Mutating a minibinder against scallop thioredoxin

The binder covers a patch of thioredoxin, from the scallop family Pectinidae, where a loop tryptophan, a valine and a methionine form a hydrophobic surface bordered by glutamates. The binder has 66 residues and meets this patch with its third and fourth helices. All structures and outcomes here are model predictions, and none comes from an experiment.

Target sequence: MKDVYNMEQFETILREAGNKLVVVDFKATWCGPCKAIGPVYKNMAENEEYKNVVFCTVDVDEAPEVAEEYEVEMMPAFMFFKNGKKIKEILGANKDKIKSFIEETM

Starting binder: DRERLRRLLRRLAARSPEFAAAVEAGPRGWRRVRRLGVSFWRQGIISDDEMAMIYQEAVALFRLAR

This is the structural model for those sequences.
């Protein structure tokens, strides 16, 4: 699982992922629902079934330029990228929606 | 809501000249509003919910500033 701190790092991750699904968890330390889903997200990232999926995290206070670029307002926000383009956004701590979309798209 | 946000901003501006100045800057003060909000949160001056309100306000100001 990759911690993202700036746009240059994130753009490199997107390029190197090629056609792999990239998932980004936008979070903050003051966001209760973000903290609650964090362990679930980490378990997905460590799951052998999802080994070809790239899992990222962005703390909006540690990487504000990334949050600004994608206009993150509500958290947690999960954004999904393929071939360098955002293909989906899921707002809120809905593990079933997140899991389903990963499995449909990976 | 908007009235709750206005009371929060006034309360913080009254205790912090730096925050008052950030608010007075209008949309261009959005980064300072966010930074000072996180600082207040770390100090226990505002709650998680109040920090979320400040963050959403900073995003709204950012959209106006660009």
């Amino acid at each position: 699982m990759k911690d993202v701190y700036n746009m240059e790092q994130f753009e490199t991750i997107l390029r190197e992922a090629g056609n792999k699904l990239v998932v980004v968890d936008f979070k903050a330390t003051w966001c209760g629902p973000c903290k609650a889903i964090g362990p679930v997200y980490k378990n997905m990232a460590e799951n052998e079934e999802y080994k070809n999926v790239v899992f990222c995290t962005v703390d909006v206070d540690e990487a504000p330029e990334v949050a600004e670029e994608y206009e993150v307002e509500m958290m947690p926000a999960f954004m999904f990228f393929k071939n360098g383009k955002k293909i989906k956004e899921i707002l809120g701590a809905n593990k079933d929606k997140i899991k389903s979309f990963i499995e449909e798209t990976m | 809501d908007r009235e709750r946000l206005r009371r929060l901003l006034r309360r913080l501006a009254a205790r912090s000249p730096e925050f008052a100045a950030a608010v007075e800057a209008g949309p261009r003060g959005w980064r300072r509003v966010r930074r000072l909000g996180v600082s207040f949160w770390r100090q226990g001056i505002i709650s998680d919910d109040e920090m979320a309100m400040i963050y959403q306000e900073a995003v709204a100001l950012f959209r106006l500033a660009r």

At the start, binder W41, D48, M51, A52 and Y55 gather around target W30. Binder R31 and R34 form salt bridges with target E68, R63 with target E73, and R66 with target E71. Mutations always refer to the binder, and each step is compared with the working design, the best one so far.

Step 1 is R34F, replacing a helix 3 arginine paired with target E68. The takeaway is that predicted binding deteriorates sharply. The variant has no reliable placement on the target. A phenyl ring cannot pair with a carboxylate and probably suits this acidic edge poorly.

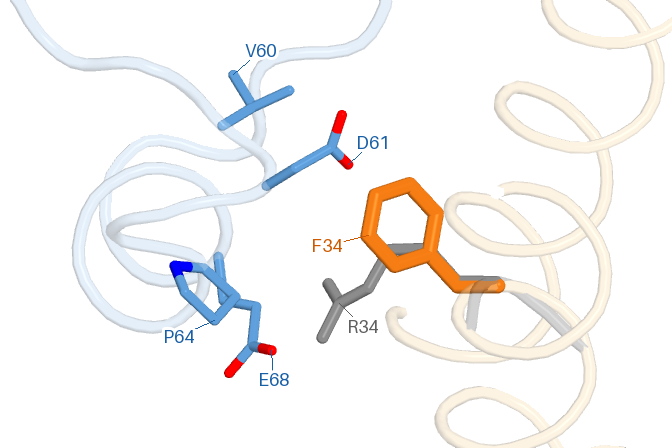
R34F overlaid on the earlier pose near target D61 and E68, with the old side chain gray, the new one orange and target residues blue. Each close-up shows one of several predicted models, with close polar atoms joined by dashes; the text goes by what most predictions agree on, which may be fewer bonds.

Step 2 is W30L in helix 3, where the binder's own tryptophan lies against target E68. In a word, the prediction is better, and this becomes the working design. Leucine makes no lasting target contact, while binder R31 gains one with target P64. The R34 salt bridge, the D48 contact with target W30 and the hydrogen bond from Y55 to the backbone of target V72 all disappear. Removing the bulky ring may let the helix settle differently.

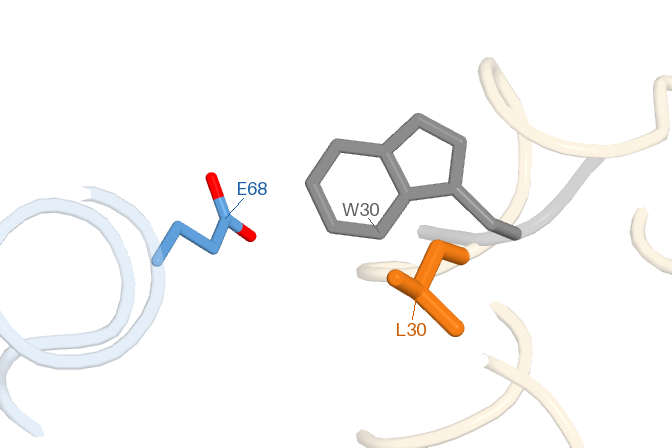
W30L beside target E68.

Step 3, R63M, removes the helix 4 salt bridge to target E73. Predicted affinity stands below that of the working design. Methionine finds no stable partner, and binder R31 loses target P64. The missing charge pair is a likely cause.

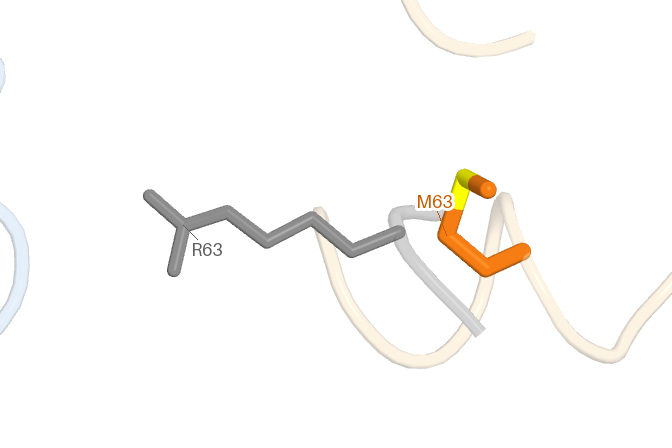
R63M, with the old binder overlaid on the new pose.

Step 4 combines R31K, R34Q, Q56K and V59E. R31 touches target P64 and pairs with E68, R34 grazes E68 and V72, Q56 rests on M74, and V59 on E73. Modelled binding deteriorates greatly, leaving no dependable pose. Placing a glutamate beside target E73 could be repulsive, but the four effects cannot be separated.

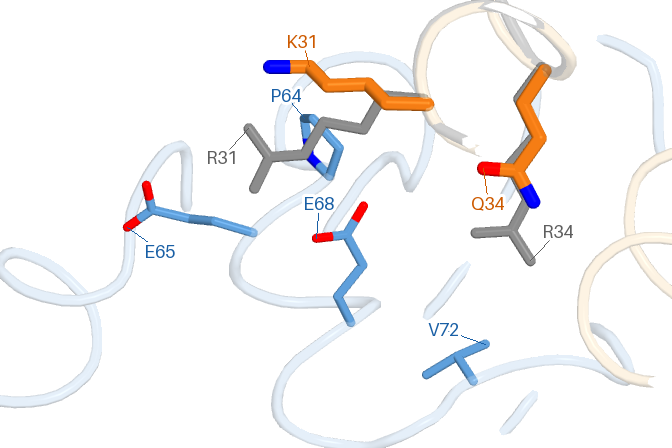
R31K and R34Q overlaid on the earlier pose near target P64, E68 and V72.

Step 5, V59L, enlarges the helix 4 valine resting on target E73. The computed verdict is worse. Leucine only brushes E73, and although binder D48 regains target W30, R31 loses P64. The longer side chain may fit this spot less snugly.

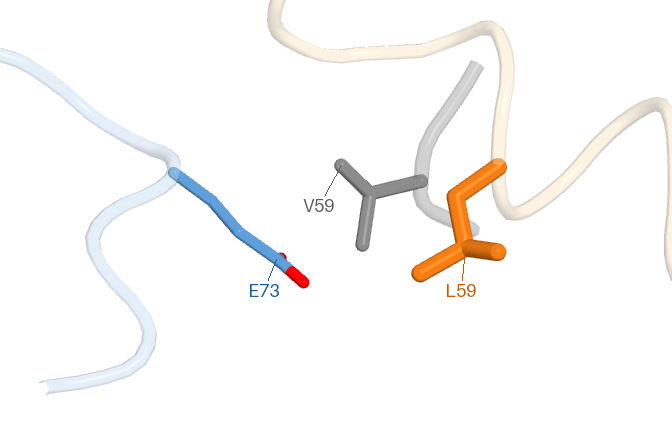
V59L beside target E73.

Step 6 makes R31W, A52S, Y55L and R63N. The two arginines pair with target E68 and E73, A52 touches target W30, and Y55 spans W30, V60 and M75. Expected affinity falls far below that of the working design, and the placement becomes uncertain. Losing two charge pairs and a central aromatic ring together is plausibly too much.

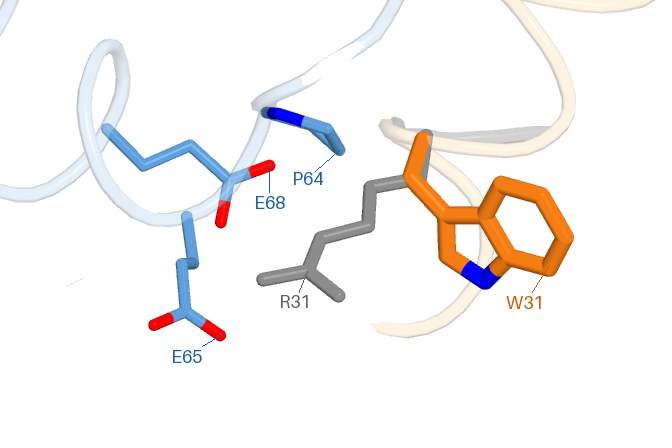
R31W overlaid on the earlier pose near target P64, E65 and E68.

Step 7 is F62H, at a helix 4 position without a consistent target contact. Predicted binding improves, and the mutation is carried forward. Histidine makes no such contact either, so the interface does not explain the gain.

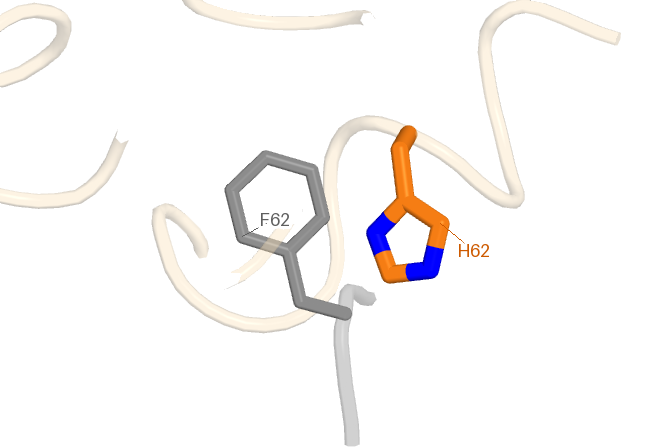
F62H, with the old binder overlaid on the new pose.

Step 8, R34Y, changes an arginine that now only skims target E68, V72 and E73. The prediction comes out much worse, with no trustworthy pose. Both aromatic replacements at this position fare badly, here even without a salt bridge to lose. Arginine's flexibility, or its charge near so many acids, may be what matters.

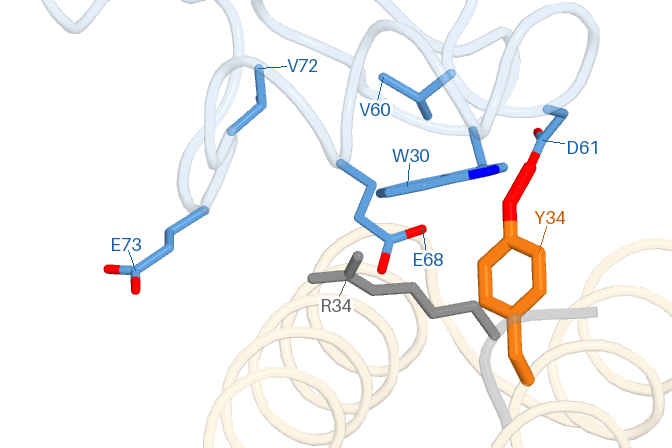
R34Y among target W30, D61, E68, V72 and E73.

Step 9 is G37A, at a helix 3 glycine with no regular target partner. Computed affinity sits below that of the working design. Alanine gains no contact, and although it usually favors a helix, the cause of this decline is unclear.

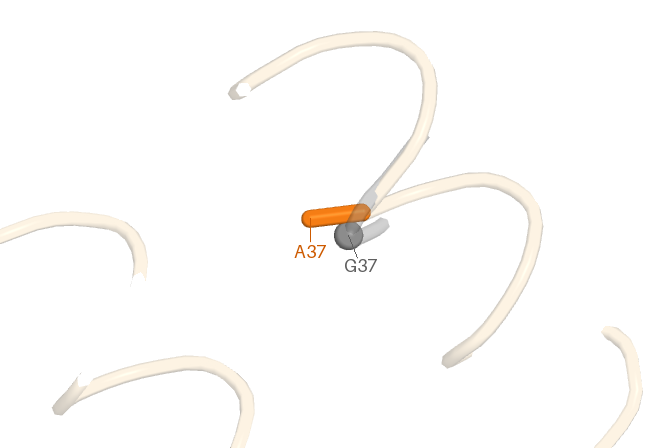
The site of G37A.

Step 10, R10Q, alters a helix 1 residue outside the interface. Predicted binding holds about steady, and the working design keeps its arginine. Glutamine also stays clear of the target, which probably explains the indifference.

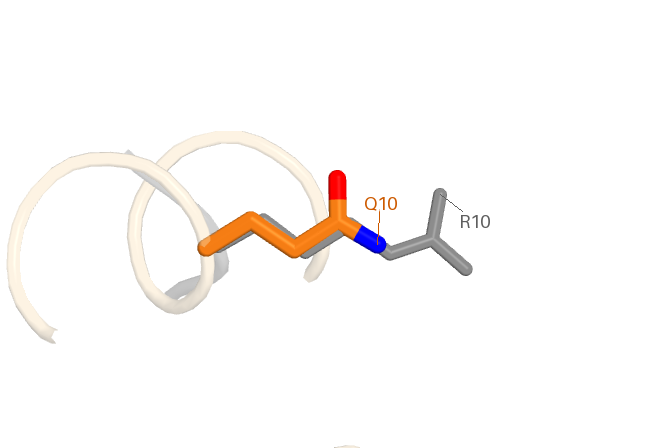
The site of R10Q.

Step 11 is Y55M, replacing the tyrosine that touches target W30, V60, E73 and M75. Summed up, the prediction is far worse. The model cannot place the variant with confidence. Methionine is still hydrophobic, so the broad, rigid ring, and perhaps its hydroxyl, seems important for filling this site.

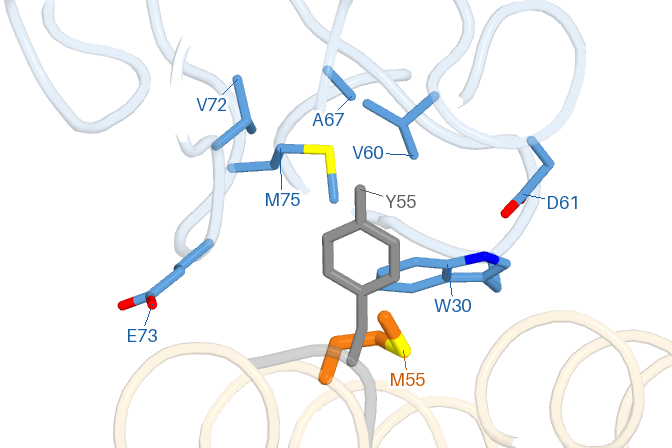
Y55M overlaid on the earlier pose among target W30, V60, E73 and M75.

Step 12 brings R31M, D48E, M51D and V59T. R31 contacts target P64 and E68, M51 lies against target W30, and D48 and V59 lightly touch W30 and E73, respectively. Modelled affinity ends up far beneath that of the working design, with no settled pose. A lost salt bridge and a new carboxylate against the target's tryptophan are both suspects, though neither is isolated.

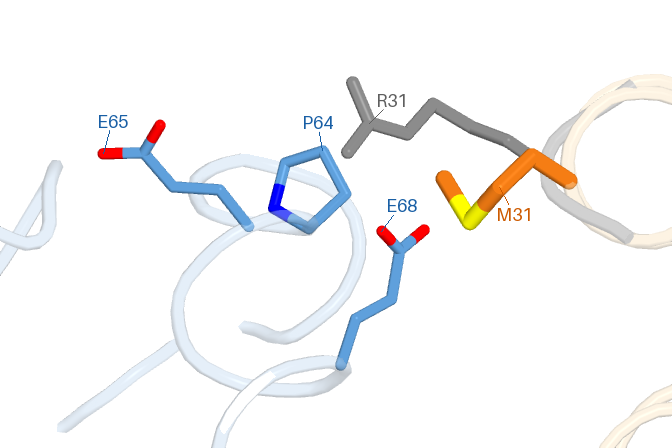
R31M overlaid on the earlier pose near target P64, E65 and E68.

Step 13 joins R31V, R34H, V38I and A52M. R31 and R34 face target E68, V38 grazes target W30 and D61, and A52 sits against W30. Predicted binding deteriorates badly, and no reliable arrangement emerges. The set removes two positive charges and may crowd the tryptophan, so blame cannot be assigned to one mutation.

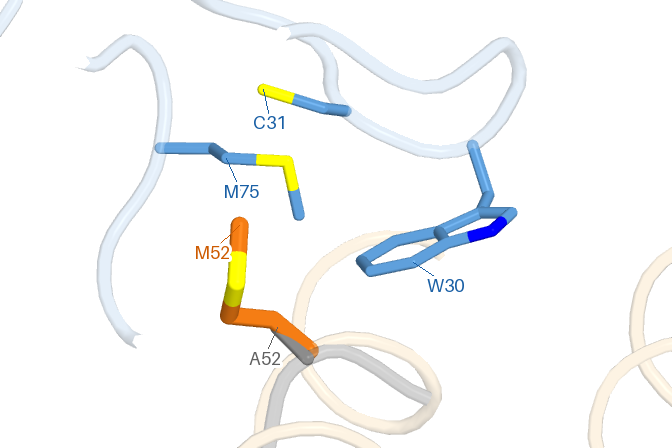
A52M near target W30, C31 and M75.

Step 14, Q56L, replaces the helix 4 glutamine leaning on target M74. The computed result is much worse, and the pose is unresolved. Leucine might seem a natural neighbor for methionine, but glutamine's reach or polar tip may better suit this loop. The contacts leave the reason open.

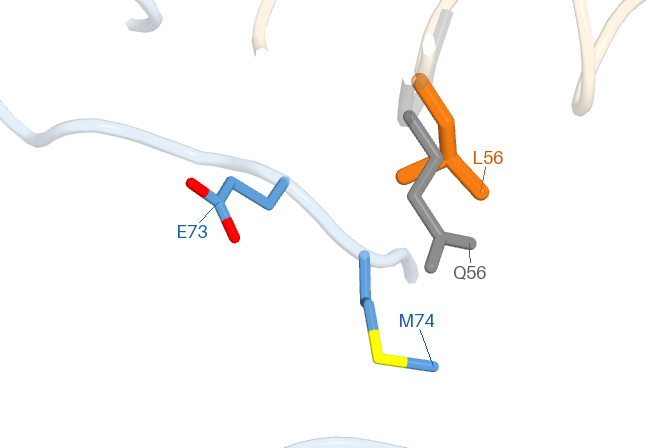
Q56L beside target E73 and M74.

Step 15 makes M51Q, A52L, Y55R and Q56N. The first three positions all touch target W30, and Q56 touches M74. Expected affinity lies well below that of the working design, without a convincing pose. Together these mutations make the helix 4 face more polar and add bulk at position 52, probably spoiling its fit around the tryptophan.

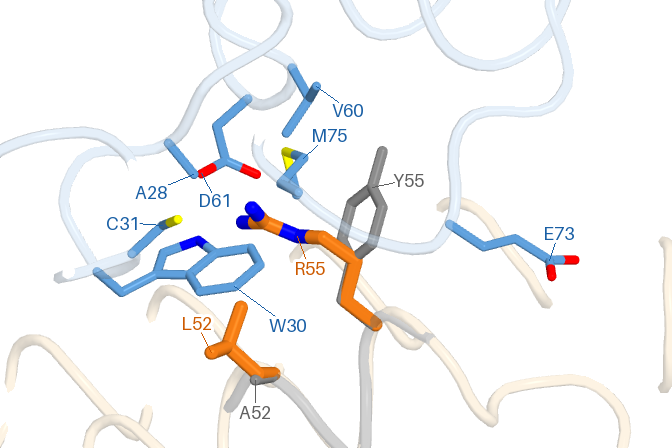
Y55R and A52L overlaid on the earlier pose near target W30, V60 and M75.

Step 16 combines E24R, G37A, V38L and E57N. Only V38 reaches the target, with glancing contacts to W30 and D61. The takeaway is that predicted binding improves, and all four enter the working design. L38 now rests against target D61, binder D48 closes on target W30, and Y55 lets go of E73. The other three new residues make no persistent contact. Leucine's reach may help, as may shedding negative charge near an acidic surface, but no single mutation earns the credit. G37A, unfavorable alone, is either tolerated or outweighed here.

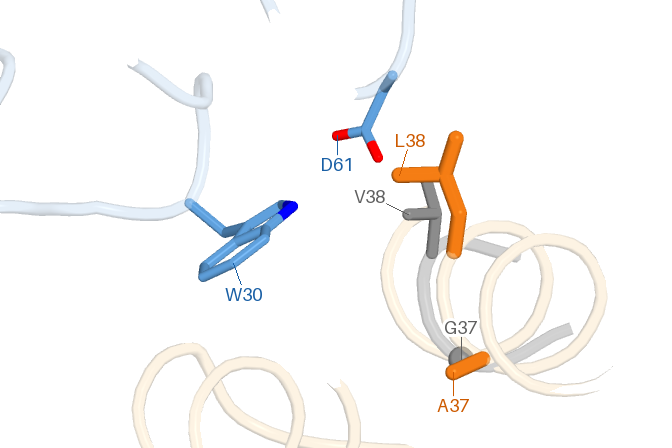
V38L and G37A near target W30 and D61.

Step 17 is A52K, at the alanine tucked against target W30. In short, the prediction is far worse, and the binder has no dependable position. There is probably too little room for a long, charged side chain. The earlier serine, methionine and leucine variants are consistent with a tight nonpolar spot, though each came with other mutations.

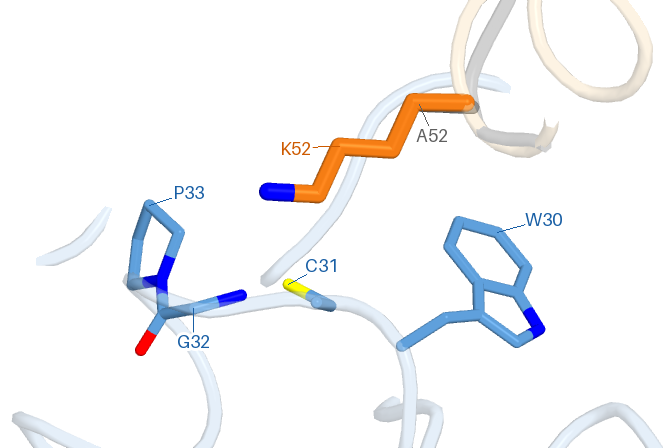
A52K overlaid on the earlier pose near target W30, C31, G32 and P33.

Step 18 is R7P, at a helix 1 arginine that does not engage the target. Predicted affinity stands roughly level with that of the working design, so the mutation is not kept. Proline makes no contact either. It can disrupt a helix, but any disturbance here apparently matters little to the interface.

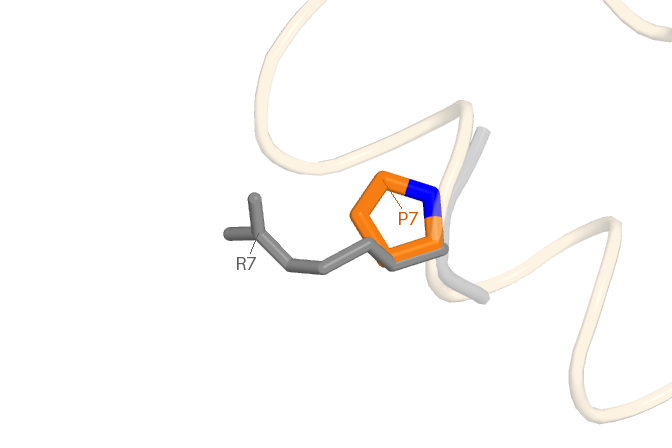
The site of R7P.

The best design overall is the one from step 16, carrying E24R, W30L, G37A, V38L, E57N and F62H. It is predicted to bind far better than the starting design, with a confidently modelled interface.

Final binder: DRERLRRLLRRLAARSPEFAAAVRAGPRGLRRVRRLALSFWRQGIISDDEMAMIYQNAVALHRLAR

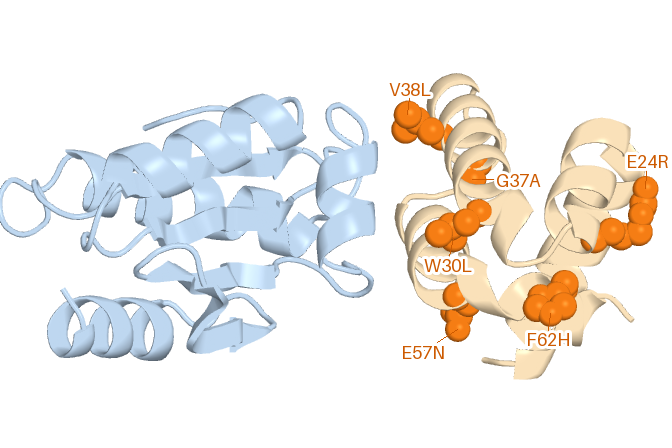
The final complex, with the target pale blue, the binder pale orange and the side chains that differ from the start as orange spheres.

The predictions favor a binder that surrounds target W30 with W41, D48, M51, a small alanine at 52 and a tyrosine at 55, whose ring also covers target V60 and M75. Beside this center, they favor glutamine at 56 against target M74, and the best design sets L38 against target D61. At the acidic rim, they favor keeping arginines: R31 pairs with target E68, and replacing R34 or R63 is costly even though neither holds a firm contact in the final model. Single mutations support Y55, A52 and Q56 most directly, while the cases for R31, L38, D48 and M51 rest on contacts and combined changes, and W41 is never varied. Leucine is preferred to tryptophan at binder position 30, histidine to phenylalanine at 62, and valine to leucine at 59. The changes to avoid, by these predictions, are aromatic rings at 34, a long charged side chain at 52, loss of the ring at 55 and leucine at 56.